The starting design was an antibody Fv modelled against acetyl-CoA synthetase. Residues are numbered sequentially along each chain, not by an antibody convention.

Target: MTAIKKAYPDAKIEGVSVQQMARPGVEVIIGMSKDAQFGPVIMFGLGGILVEILKDVSFRIVPLEKRDAREMIKEIKGYPVLEGYRGQEAVDIKNLEELILKVSAFVERHPEIDELDLNPVFAYSDGATAVDARVILGEE

Starting design: VH: QVQLVQSGAEVKKPGASVKVSCKASGYTFTDLAIHWVRQAPGQGLEYMGWIYPKNGASNYAQKFQGRVTMTRDTSISTVYMEVRRLRSDDTAVYYCATGRFFLSVWGQGTLVTVSS VL: DIVMTQSPSSLSASVGDRVTITCRASQNIGESLHWYQHEPGKAPKLLIYAARFVKGGVTSRFSGSGSGTDFTLTISTLQPEDFATYYCLQLYSLPYTFGGGTKVDIK

In silico complex, binder last:
């Protein structure tokens, strides 16, 4: 069975405990929901009020190409936060693109997944770490 | 499974207050904002405002400013929406709704009837 | 506030008909437009999100299109369970606003 099913419960416990306490980064959310017509759709936004209240979210149909990942990140209104707004170091955008592409490939290979929610994902100038993940499987 | 369960129907007189509860389950309560929407008889859906349980912040559409208060109790995963100085045109079904990316999960609705 | 103008306000249709409902925003809202089905006595149900994506579990008879200011909900082959009121909702800026609704009645 895939690493995502087995890893998420364990990684969630260890990731949340260690990484949240040690180093805050820019919080992002990467999600997937299935569309009845288009199949899996990837969703991206900044954490906190930007997604939860203001719904500043971008969407792309799986499978994503590199251009899709780049454009969906730049499309959100909150994009300046990722560029190092207010004295923060710029997030490694290319690393974030690669993470989104890995999620796209993963959900494409696992059609049994109905929903995926990576929140928070902490993005840094030198990488990104998913702290919590929720996966919902479809009916057999 | 994310679920919102609301308190039961209420009948109030003009000038009174009503406090509707919305209990969340199936997720970490502080992770999602909760939005309130109402529908008066024969009318469409009307957005009222939001509360963010993580910090208790709230915001109201201008029509409701000064009459509506939203609060939360994180110990029981519940938000409350109170409408003060009720008028007959506050008669409506009141819904709470939530969701990460859009308003996908709704409470069952609470009918508030304001009559003399 | 962003005004959402839905048309028609009501329509009558037969089972099997193709139904088209429109929603116009008073300003550019990108694709931040969502469609709900609402039956009396029930909570609103999300059908279409981000203008064109069909929510999981919703029948493929429903489709959405549009961006900017003009949006369309289409029911390709109307079924008995589709007689309801339909609302668009913009999530582009607060306060969020619904269209006035479109009641779809049996002919």

Every structure here was computed, and every outcome rests on a prediction rather than a measured affinity.

CDR-H3 sat centrally: heavy R100 formed salt bridges with target E52 and D117, while heavy F101 lay against a largely hydrophobic patch including I29, M43, V51 and V57. CDR-H2 and CDR-L3 met the target helix carrying I53 and L54, and CDR-L2 covered F38, F59 and I61. Below, binder residues are marked heavy or light; unmarked residues belong to the target.

## Trial 1: heavy 35

Heavy H35F vs. the starting design: predicted binding gave the advantage to the variant. The histidine in CDR-H1 had only grazed E52, I53 and K55, whereas phenylalanine rested against I53 and K55. A nonpolar ring probably suited the isoleucine and the lysine's hydrocarbon stem better. This became the working design.

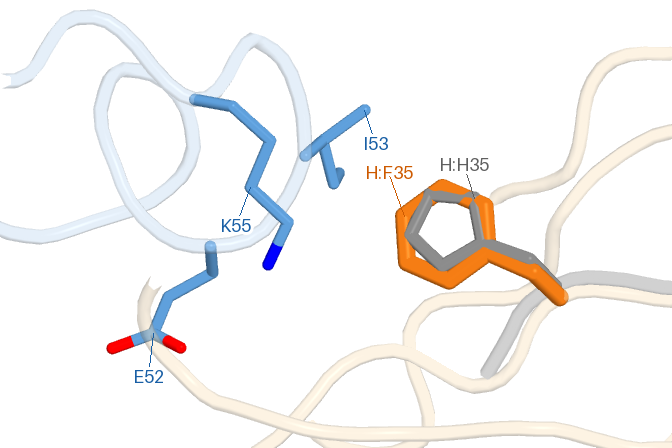
Heavy H35F beside E52, I53 and K55, with the old side chain gray, the new one orange and target residues blue. Dashes in these pictures mark polar contacts in a single prediction; the description keeps to bonds found in a majority of the models.

## Trial 2: heavy 32 and 35, light 52

With heavy L32I, heavy F35A and light R52K, the modelled hold on the target was far looser than the working design's. Heavy 32 and light 52 were marginal contacts before and after. Alanine at heavy 35 no longer reached I53 or K55, and heavy R100 lost V51 and N119. Removing the ring was the likeliest cause, though it was not isolated.

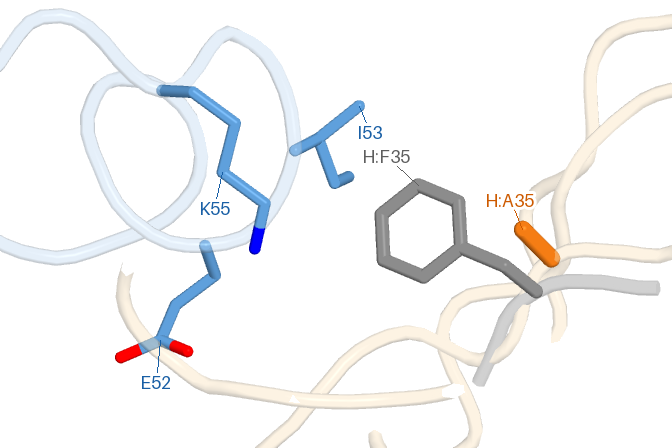
Heavy F35A with E52, I53 and K55.

## Trial 3: heavy 50

Carrying heavy W50K, the binder was predicted to be much weaker than the working design. The CDR-H2 tryptophan had lain against I53. The variant could not be placed reliably, so its contacts were unknown, but a flexible, charged chain was plausibly a poor cover for isoleucine.

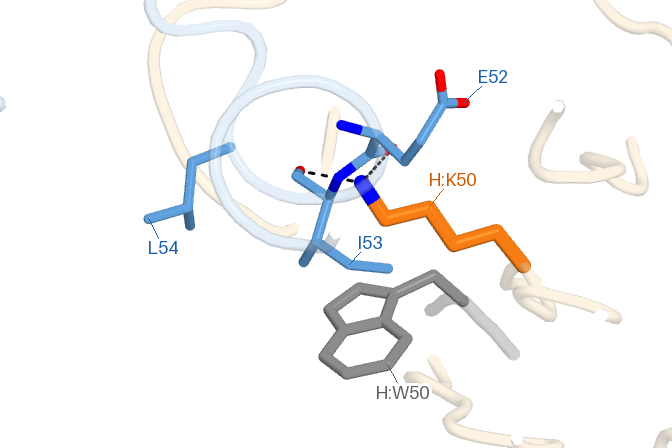
Heavy W50K with E52, I53 and L54.

## Trial 4: light 31

With light E31N in place, predicted binding stayed about level. The CDR-L1 glutamate had no stable contact, and asparagine merely brushed F59 and E75, apparently too lightly to matter. The working design was unchanged.

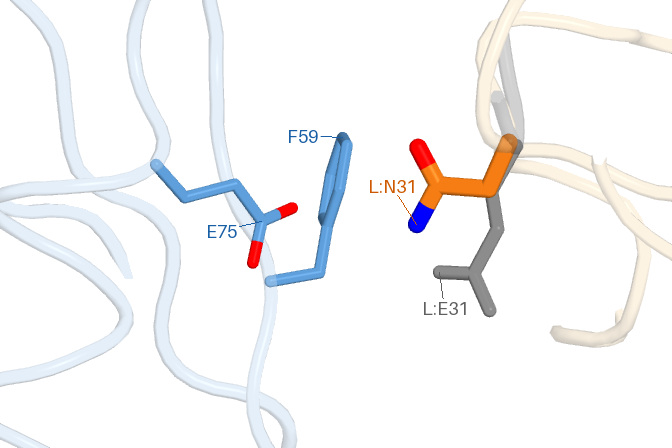
Light E31N with F59 and E75.

## Trial 5: heavy 27 and 99, light 56

Our model estimated that heavy Y27R, heavy G99Y and light G56T together sharply diminished binding. Heavy 27 remained at the fringe of R134, and light T56 picked up D114. Heavy 99, however, lost its backbone hydrogen bond to K55, while neighbouring heavy R100 stopped nestling against I29, V51 and E52. A bulky ring in place of glycine may have displaced CDR-H3.

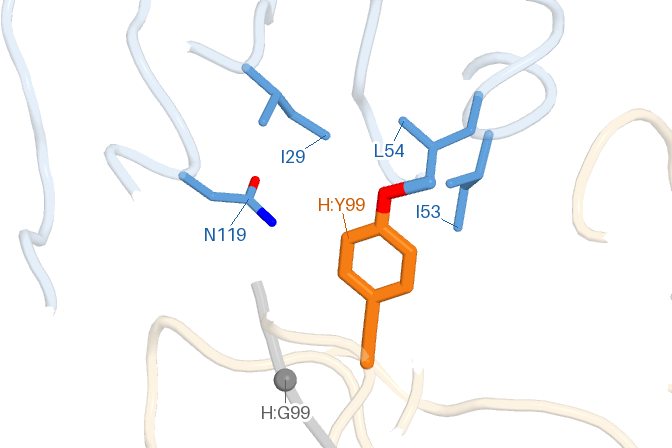
Heavy G99Y with I29, I53, L54 and N119, the old binder laid onto the new pose.

## Trial 6: heavy 35

Heavy F35Y vs. the working design: the advantage in predicted binding stayed with the working design. Tyrosine kept K55 and hydrogen-bonded to the backbone of E52 and I53, but gave up the nonpolar contact with I53. The new bonds perhaps failed to repay that loss and the cost of burying a hydroxyl.

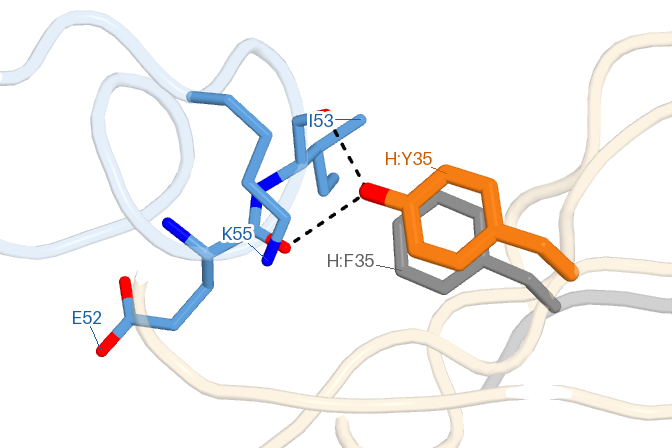
Heavy F35Y with E52, I53 and K55.

## Trial 7: light 96

Judged against the working design, the light Y96F variant's computed hold was neither noticeably firmer nor looser. The CDR-L3 tyrosine had hydrogen-bonded to the backbone of I53 and L54; phenylalanine instead leaned on L54 and K55. Nonpolar contact seemed to compensate for the missing hydroxyl. Tyrosine was retained.

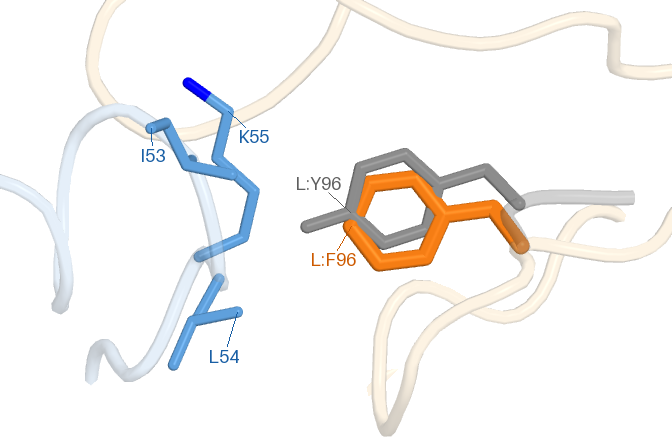
Light Y96F with I53, L54 and K55.

## Trial 8: heavy 101, light 31 and 93

Carrying heavy F101W, light E31N and light S93D, the binder was predicted to be stronger than the working design. Tryptophan kept I29, M43, V51 and V57, lost G31, and extended to F44 and F59, although heavy R100 lost N119. Light N31 only skimmed E75, and light 93 stayed clear of the target. Fuller coverage of the hydrophobic patch was the likeliest explanation, but the tryptophan was never tested alone. All three mutations entered the working design.

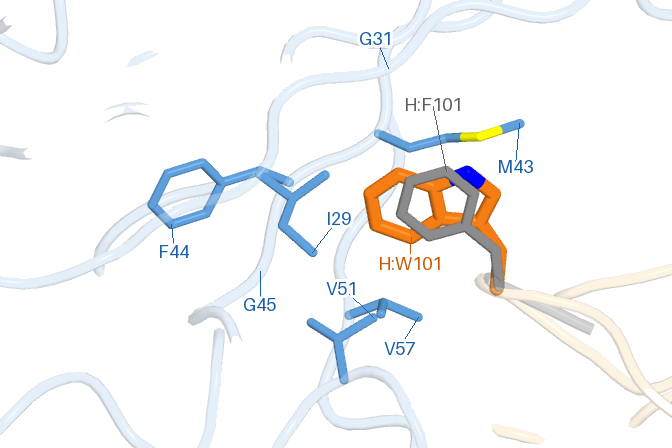
Heavy F101W among I29, G31, M43, F44, G45, V51 and V57.

## Trial 9: heavy 32, 55 and 57

With heavy L32R, N55D and A57D in place, expected binding hardly moved. The leucine had just reached E52; arginine sat near R134, a potentially repulsive pairing that brought no evident net penalty. Both CDR-H2 positions stayed off the target. None of the mutations was kept.

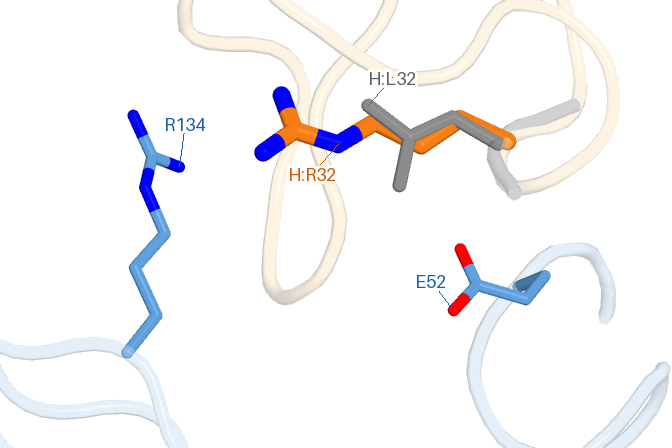
Heavy L32R with E52 and R134.

## Trial 10: light 94

Our model estimated that light L94K greatly diminished binding. Lysine still touched L54, as leucine had, but light Y96 lost its hydrogen bond to the L54 backbone. Since losing the hydroxyl had been tolerated in trial 7, the greater cost was probably a charge intruding on a leucine-to-leucine contact.

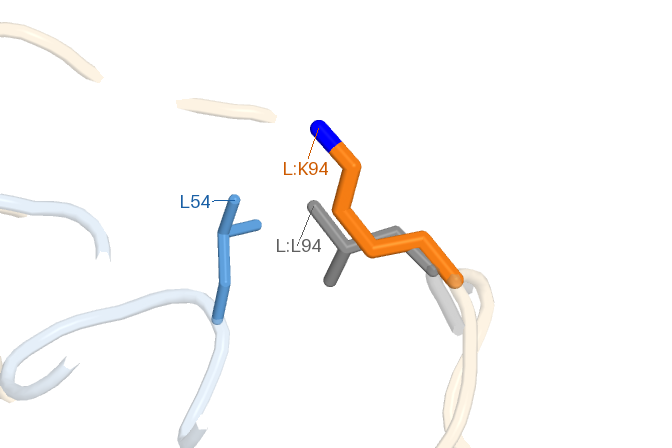
Light L94K with L54.

## Trial 11: heavy 101, light 54 and 91

Heavy W101F, light V54L and light L91G vs. the working design: predicted binding favored the working design by a wide margin. Heavy W101 had covered the hydrophobic patch, light V54 had made backbone hydrogen bonds with D35 and A36, and light L91 had supported K55. The variant's placement was too uncertain to show which change mattered.

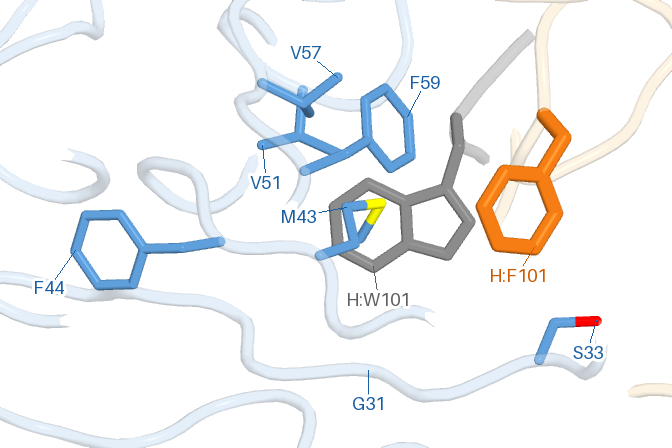
Heavy W101F with G31, S33, M43, F44, V51, V57 and F59.

## Trial 12: heavy 30

Judged against the working design, the heavy T30W variant's modelled hold was much the same. Neither residue engaged the target from this CDR-H1 position, so the added bulk presumably had nothing to grip. Threonine stayed.

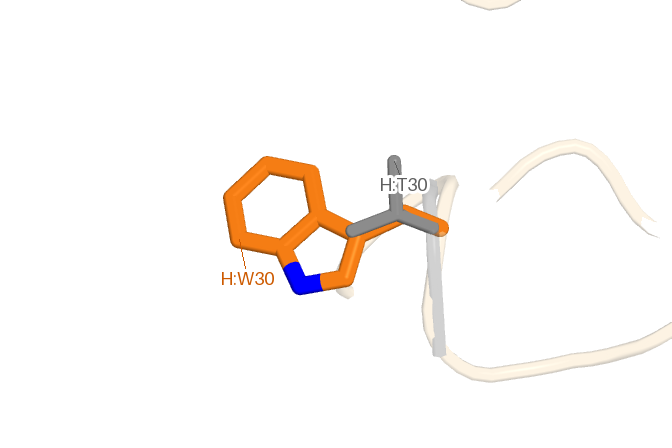
Heavy T30W, with no target residue close enough to be drawn.

## Trial 13: heavy 50, light 50 and 91

Carrying heavy W50V, light A50V and light L91E, the binder was predicted to be weaker than the working design. The positions kept their respective partners, I53, F59 and K55, but the glutamate formed no salt bridge with the lysine. Heavy W101 and light F53 both lost F59, and light Y49 lost M43. New contacts elsewhere with G48, E52 and D35 evidently did not compensate. The larger residue at light 50 may have crowded its neighbours off F59, though reduced cover of I53 could also have contributed.

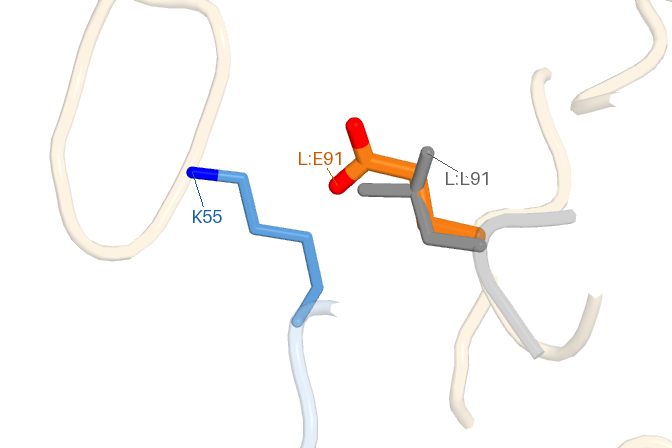
Light L91E with K55.

## Trial 14: heavy 52, light 94 and 96

With heavy Y52F, light L94G and light Y96R in place, predicted binding fell steeply. Heavy F52 preserved the contacts with I49, E52 and I53. Light G94 no longer reached L54, and light R96 bonded to the backbone of I53 but not L54. As in trial 10, losing a hydrophobic partner for L54 looked costly, though the new arginine might have shared the blame.

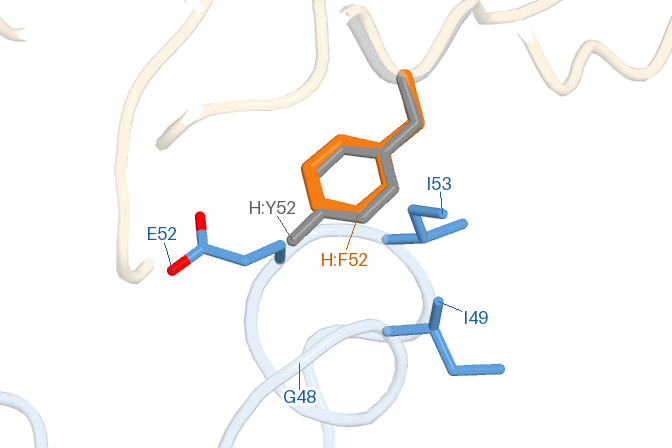
Heavy Y52F with G48, I49, E52 and I53.

## Trial 15: heavy 32 and 104, light 53

Our model estimated that heavy L32R, heavy S104D and light F53L together boosted binding. Heavy 32 stayed marginal to E52, and heavy 104 made no stable contact. Light L53 kept F38, F59 and I61 but released V41; light V54 gained Q37, while heavy R100 lost its close side-chain fit against E52. The smaller leucine may have let CDR-L2 settle, but the contacts did not clearly explain the gain. All three were carried forward.

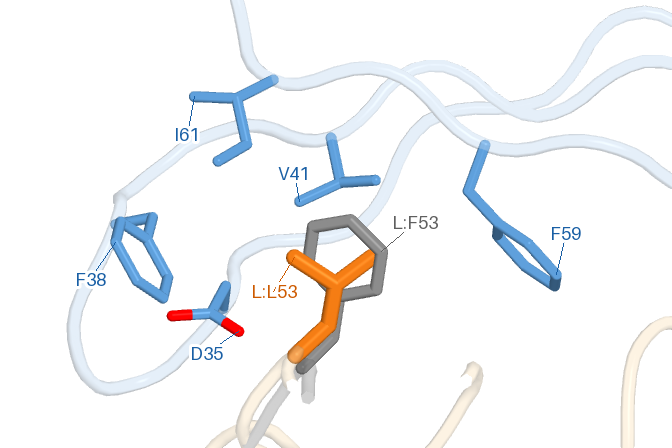
Light F53L with D35, F38, V41, F59 and I61.

## Trial 16: heavy 35 and 101, light 53

Heavy F35H, heavy W101F and light L53F vs. the working design: the working design held a large predicted advantage. These reversions loosened the contact with I53 and K55, withdrew heavy 101 from F44 and F59, and cost light V54 its contact with Q37. Regaining G31, D35 and V41 did not compensate. The result supported the three replaced residues as a group, without ranking them.

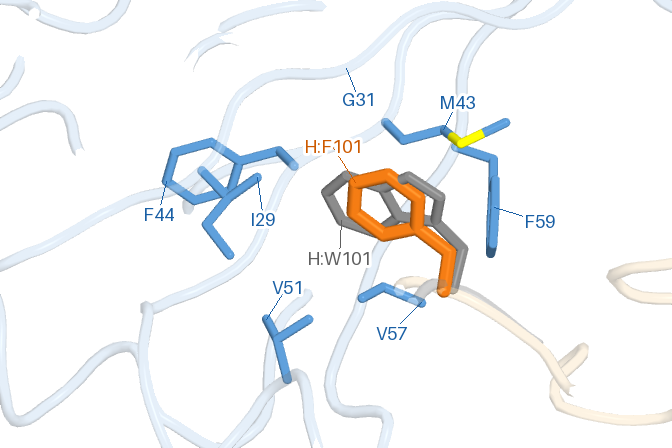
Heavy W101F with I29, G31, M43, F44, V51, V57 and F59.

## What the predictions favored

The best design came from trial 15, with a confidently modelled interface and far better predicted binding than the start. It carried heavy L32R, H35F, F101W and S104D, and light E31N, F53L and S93D.

Final design: VH: QVQLVQSGAEVKKPGASVKVSCKASGYTFTDRAIFWVRQAPGQGLEYMGWIYPKNGASNYAQKFQGRVTMTRDTSISTVYMEVRRLRSDDTAVYYCATGRWFLDVWGQGTLVTVSS VL: DIVMTQSPSSLSASVGDRVTITCRASQNIGNSLHWYQHEPGKAPKLLIYAARLVKGGVTSRFSGSGSGTDFTLTISTLQPEDFATYYCLQLYDLPYTFGGGTKVDIK

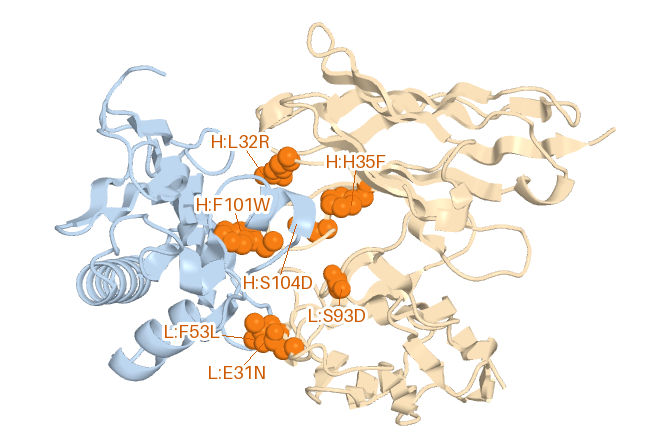
The whole final complex, target pale blue and binder pale orange, with side chains that differ from the start as orange spheres.

The predictions favored hydrophobic cover for I53 and L54: phenylalanine at heavy 35, tryptophan at heavy 50, leucine at light 94, and either tyrosine or phenylalanine at light 96. On less direct evidence, they favored tryptophan at heavy 101 for the patch around M43 and F59, leucine at light 53, and a small residue at light 50. Heavy G99 and R100 supplied the polar anchor, bonding to K55, E52 and D117, though neither was varied alone.

Extra bulk at heavy 30 and amide-for-acid exchange at light 31 bought nothing on their own. The predictions argued against lysine at heavy 50 or light 94, a hydroxyl on the heavy 35 ring and, more tentatively, bulk at heavy 99.